Scientist: The target is a DUF2505 family protein: MTHRFTVKAQIHNVSIDEFSKLAADPVMHEKVAKRIPGEDIQIHESKIENSIYTLKRSYNLEVNIPDIAKKLLKDAFRLKRTDITDLNSLSSTVDLGANIPLEAHCERLVTGDQQHLNIQLIWVVKVKLPLIGGMLEKHAENEIRRFSEIEIAIVEDELKTQLNRH

The starting minibinder is: HKKPTKEDIKEFKEEMKEVREDFKEFKEGFKKFLKIVKKVLDDDDGDVDEETMKLLRMIYLGFIIVFDFILGKALQATMKLLNN

The predicted pose of the binder on its target:
Amino acid sequence: MTHRFTVKAQIHNVSIDEFSKLAADPVMHEKVAKRIPGEDIQIHESKIENSIYTLKRSYNLEVNIPDIAKKLLKDAFRLKRTDITDLNSLSSTVDLGANIPLEAHCERLVTGDQQHLNIQLIWVVKVKLPLIGGMLEKHAENEIRRFSEIEIAIVEDELKTQLNRH
Amino acid sequence: HKKPTKEDIKEFKEEMKEVREDFKEFKEGFKKFLKIVKKVLDDDDGDVDEETMKLLRMIYLGFIIVFDFILGKALQATMKLLNN
Repeated sequence: MTHRFTVKAQIHNVSIDEFSKLAADPVMHEKVAKRIPGEDIQIHESKIENSIYTLKRSYNLEVNIPDIAKKLLKDAFRLKRTDITDLNSLSSTVDLGANIPLEAHCERLVTGDQQHLNIQLIWVVKVKLPLIGGMLEKHAENEIRRFSEIEIAIVEDELKTQLNRH
Repeated sequence: HKKPTKEDIKEFKEEMKEVREDFKEFKEGFKKFLKIVKKVLDDDDGDVDEETMKLLRMIYLGFIIVFDFILGKALQATMKLLNN
């Protein structure tokens, strides 16, 4: 079963021009990436080439399971994430994968004016796993919404810190 | 501290109804999974190929993850009601 949903948010008191300038700096993206909830956050690639910024990272989800199950399944909780941002259009893709046959893809668009940023995330989640794939897709939406909201709050905080606008 | 409103209690009941429905779906899926595991072990006399075991581990991990999500929903709904 394939699952599609949209997340929308606003960041206030930041202009699109200010965002465009700060989003061109890999250090800003790396700072945000290191602040998201997760264990053993590793950045594997952070580069600009031809006005395309690529950020690759991996991290472990924190799960509440017995220690013996953790030993048997530990690598399956490792997420790999690739963010590709077009620095001219400020559109991005996010690809998220795990050792569970889960693939999540996001199209992210940031627009705005002199006072606000509007963020739109269009997610597609696919889990090709018998018996539980549909429930995994449903609950992955809830978690992706939650993490998207946290990440947007972290982005807002970093933008305002860089702009001295707290 | 604040007393929950009638609307707060209604929202909690709706959220807990979703949790119970999720758990019912989970339980039915897990029963099917256990039947499949038993059949696999009985048919293969305990000599199960590696790809089948990998798939069963992935399915089991999926159930663990979903169970954690369902419990999280229940705890969040309860904390929202009690903490405002």

Colleague: All structures and effects on binding here are computed, not measured.

Scientist: Binder F69 rests against target H139 and E143. What happens to binding with F69->N?

Colleague: It probably stays level, so the starting design remains our reference. Asparagine loses E143 but hydrogen-bonds to target H139 and N142, which may offset losing the ring.

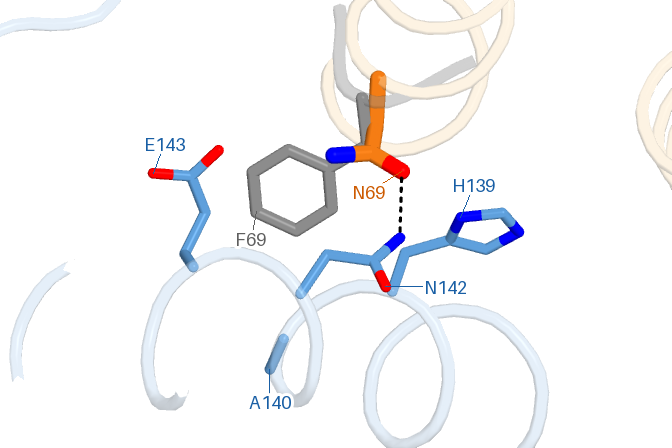
F69->N, with the old side chain gray, the new one orange, and target H139, N142 and E143 blue. Each close-up shows one of several predicted models, with close polar atoms joined by dashes; the text goes by what most predictions agree on, which may be fewer bonds.

Scientist: Binder D22 forms a salt bridge with target K138. Would D22->V hurt binding?

Colleague: No, likely no real effect. Valine only grazes target M135, suggesting that the lost salt bridge contributes little.

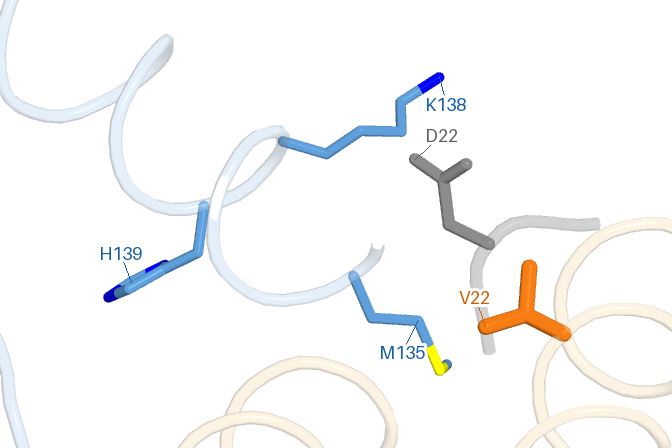
D22->V near target M135, K138 and H139.

Scientist: Does D22->Q + F69->Q, replacing the partners of target K138, H139 and E143, improve or worsen binding?

Colleague: Neither; the prediction is neutral. Binder Q22 has no lasting contact, while Q69 hydrogen-bonds to target H139. Both positions seem tolerant.

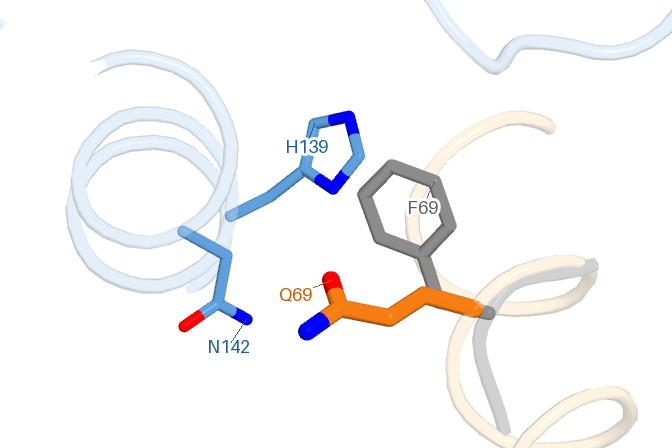
F69->Q near target H139 and N142, with the old binder overlaid on the new pose.

Scientist: In the binder's first helix, F26 touches target M135 and G29 has no steady partner. Tell me what F26->L + G29->K does to affinity.

Colleague: It raises predicted affinity, making this candidate the reference. Both new residues contact target M135, and K29 hydrogen-bonds to the backbone of target L131. Lysine's reach may help, as may replacing a flexible glycine in a helix, but neither substitution is tested alone.

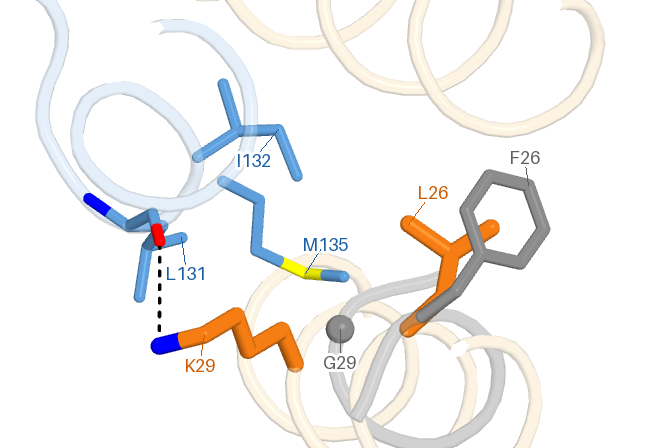
F26->L + G29->K beside target L131, I132 and M135.

Scientist: In the binder's second helix, F63 meets target I132, and F69 still meets target H139 and E143. Does F63->W + F69->T raise, lower or preserve binding?

Colleague: It is predicted to lower it. W63 only brushes target I132, while T69 hydrogen-bonds to target H139. Since position 69 has tolerated polar residues, I suspect the bulky tryptophan fits poorly, though the pair leaves that unsettled.

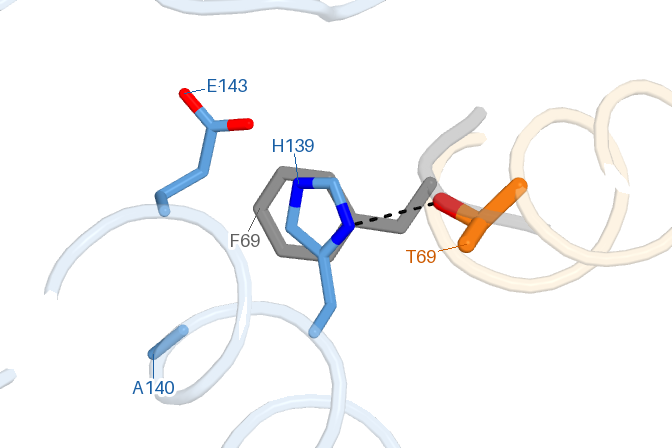
F69->T beside target H139, A140 and E143.

Scientist: What happens with F63->Y alone, at that contact with target I132?

Colleague: Binding probably deteriorates. Tyrosine still reaches I132, but binder K29 loses its hydrogen bond. Like tryptophan, tyrosine adds bulk and a polar group, which this hydrophobic spot may accommodate poorly.

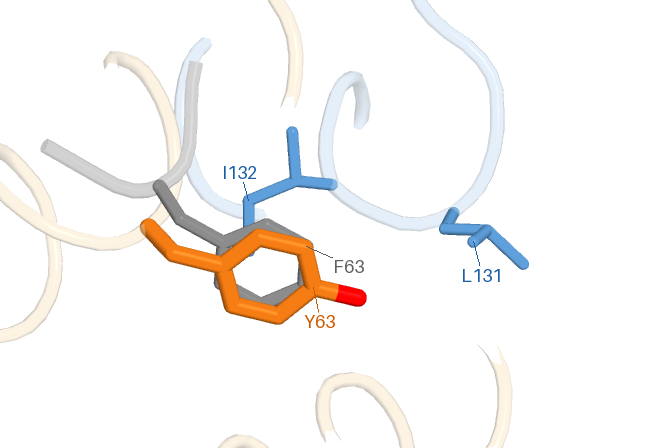
F63->Y next to target L131 and I132.

Scientist: Would F69->H, changing the ring against target H139 and E143, hurt how the binder sticks?

Colleague: No, little effect is expected. Histidine hydrogen-bonds to target H139 and N142, as asparagine does, apparently another even trade of packing for polar contacts.

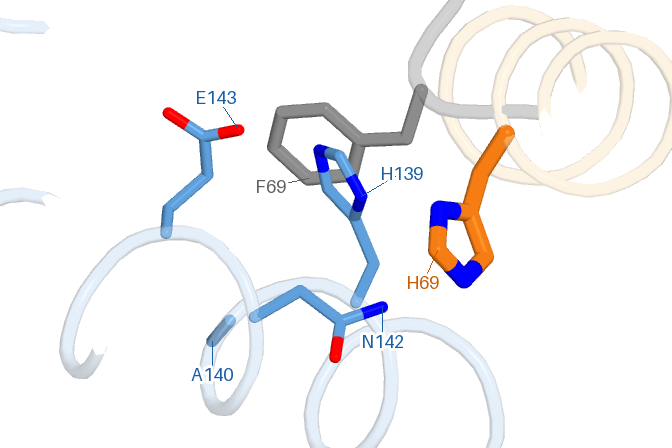
F69->H among target H139, N142 and E143.

Scientist: Binder E25 lies against target M135, and binder I59 against target P130. Can you tell me whether E25->M + I59->V improves or worsens binding?

Colleague: Neither, in the model, so the reference stands. Both contacts survive, suggesting that neither needs the glutamate's charge or the isoleucine's extra carbon.

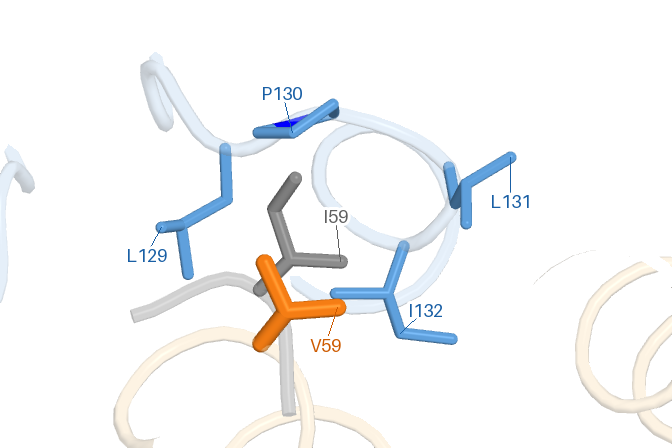
I59->V by target L129, P130, L131 and I132.

Scientist: Binder D68 touches the target's I65. What does D68->F do to affinity?

Colleague: Computed affinity rises, and this becomes the reference. Phenylalanine spans the target's loop residue I65 and helix residue L73, which probably suit a nonpolar ring better than a carboxylate that is costly to bury. The gain comes despite binder K29 losing its hydrogen bond.

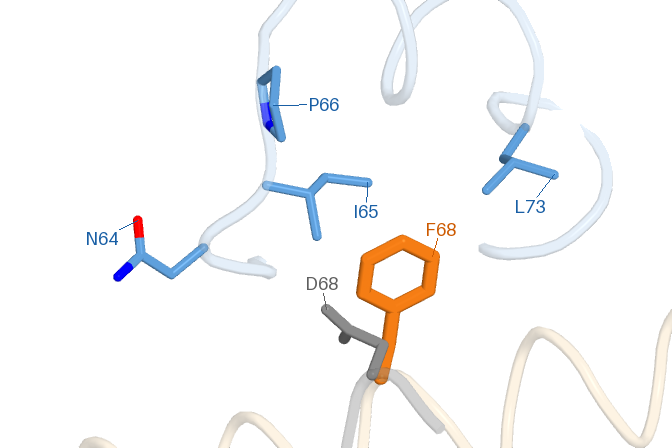
D68->F with target N64, I65, P66 and L73.

Scientist: Binder L75 just skims target N64. Indicate whether L75->Q raises, lowers or preserves binding.

Colleague: It raises predicted binding and is carried forward. Glutamine only skims target P66, so its own contacts don't explain the gain. Elsewhere, binder K29 regains its hydrogen bond, binder I65 meets target L73, and binder F69 reaches target I65, perhaps reflecting a small shift in fit.

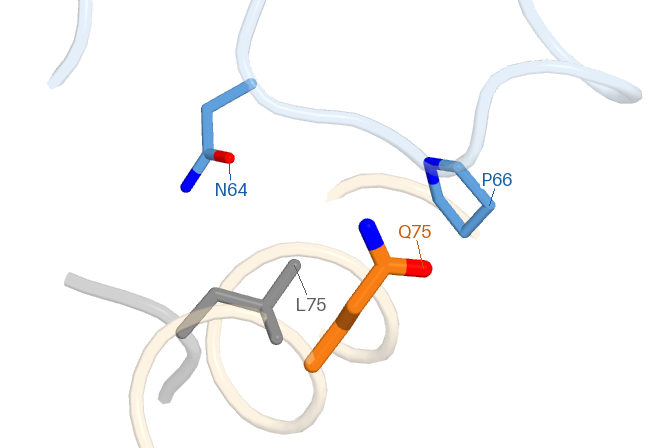
L75->Q near target N64 and P66.

Scientist: Binder E25 and K29 both touch target M135, and K29 bonds to target L131's backbone. What happens with E25->Q + K29->I?

Colleague: Binding probably stays level. Both keep contact with M135, and isoleucine leans on L131. Nonpolar contact may stand in for the hydrogen bond.

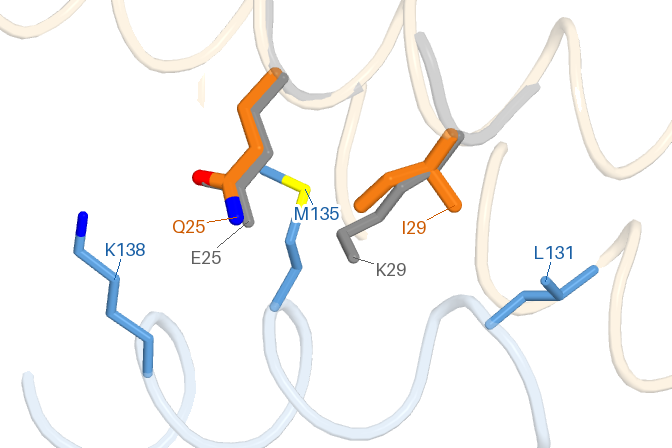
E25->Q + K29->I beside target L131, M135 and K138.

Scientist: Binder M58 nestles against target I100, P101 and L129. Would M58->Q hurt?

Colleague: No, likely no real effect. Glutamine retains only P101, so methionine's broader contact with these loops seems dispensable.

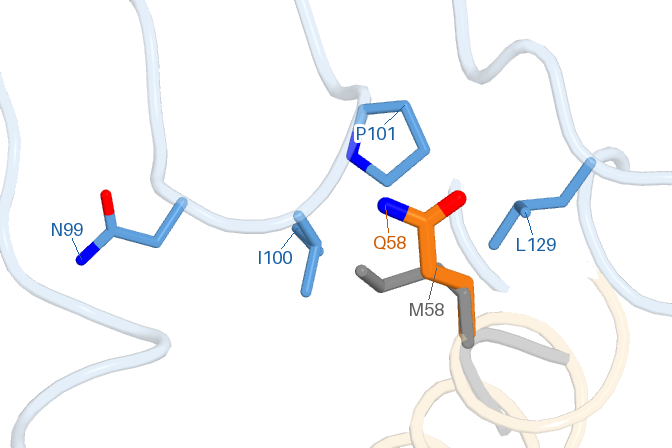
M58->Q near target I100, P101 and L129.

Scientist: Binder F63 contacts target I132, while binder I65 sits among target L73, F77, I100 and L136. Does F63->Y + I65->M improve or worsen binding?

Colleague: It is predicted to worsen it. Those contacts persist and methionine adds target A76, but binder K29's hydrogen bond disappears. Tyrosine is unfavorable alone, so it may account for this result; methionine's own effect is unknown.

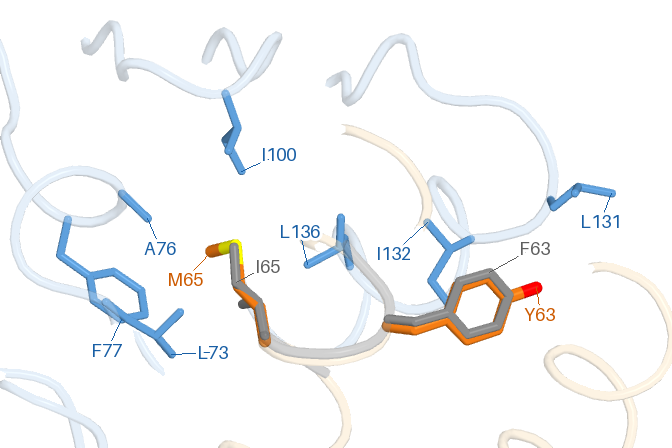
F63->Y + I65->M amid target L73, A76, F77, I100, I132 and L136.

Scientist: Binder K32 scarcely reaches target L131. Tell me what K32->I does to affinity.

Colleague: It leaves modelled affinity about the same. Isoleucine settles against L131, but binder I36 loses its contact there, so the packing may simply be redistributed.

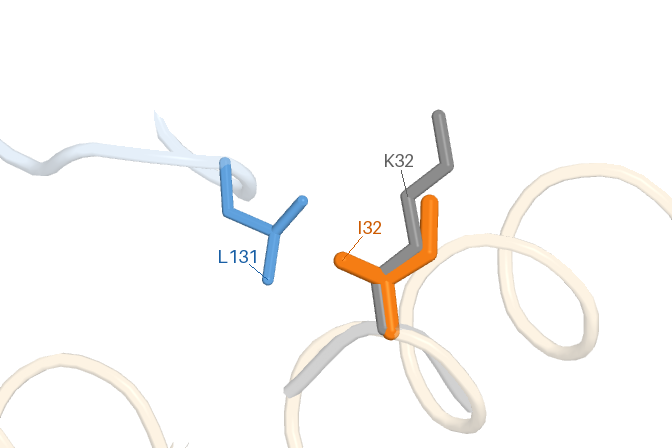
K32->I next to target L131.

Scientist: Binder L61 rests on target I100. Does L61->G raise, lower or preserve binding?

Colleague: It lowers predicted binding. Glycine makes no steady contact, and binder K29's hydrogen bond goes too. Removing leucine probably leaves a gap in the hydrophobic interface and may loosen the second helix.

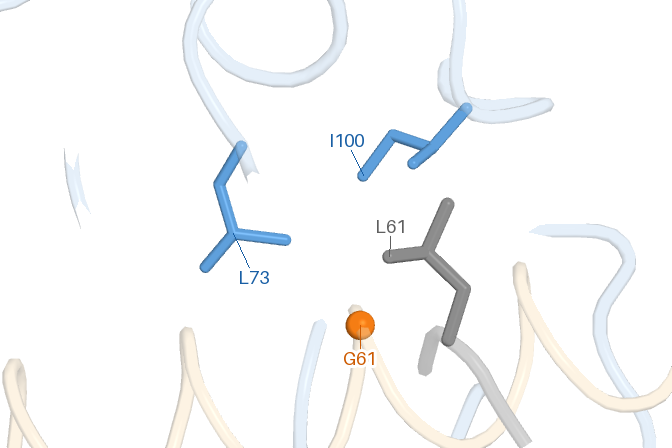
L61->G near target L73 and I100.

Scientist: Binder L55 lightly brushes target L129 and P130. What happens with L55->M?

Colleague: Binding probably holds steady, and the reference stays. Methionine touches the same residues just as lightly, consistent with a peripheral position.

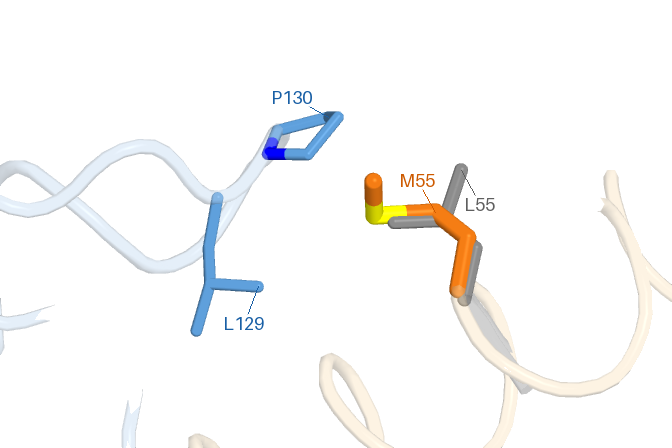
L55->M beside target L129 and P130.

Scientist: Which candidate is best overall?

Colleague: The one carrying F26->L + G29->K + D68->F + L75->Q, which has a confidently modelled interface and is predicted to bind far better than the start: HKKPTKEDIKEFKEEMKEVREDFKELKEKFKKFLKIVKKVLDDDDGDVDEETMKLLRMIYLGFIIVFFFILGKAQQATMKLLNN

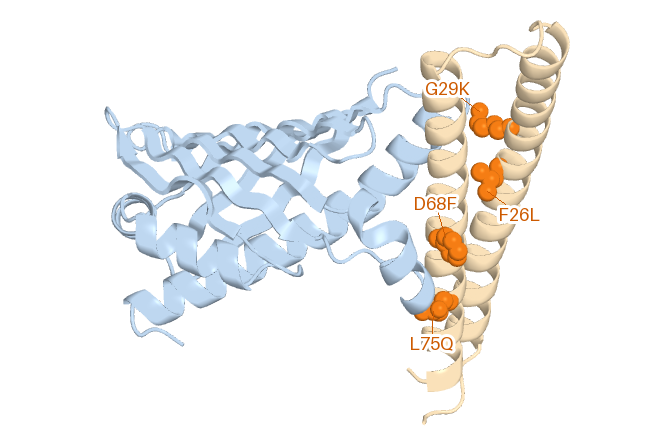
The final complex, with the target pale blue, the binder pale orange and the substituted side chains as orange spheres.

Scientist: What does this target want from a binder?

Colleague: The predictions favor a largely hydrophobic second helix: leucine at 61 against target I100, phenylalanine at 63 against target I132, and phenylalanine rather than aspartate at 68 against target I65, A69 and L73. Binder I65 and V66 extend that surface to target L136, though their individual importance is untested. At the edge, glutamine is preferred to leucine at 75.

On the first helix, they favor L26 together with lysine or isoleucine at 29, covering target M135 and L131. Binder positions 22, 25, 32, 55, 58, 59 and 69 accept alternatives without predicted gain. They argue against glycine at 61, and against tyrosine, and probably tryptophan, at 63.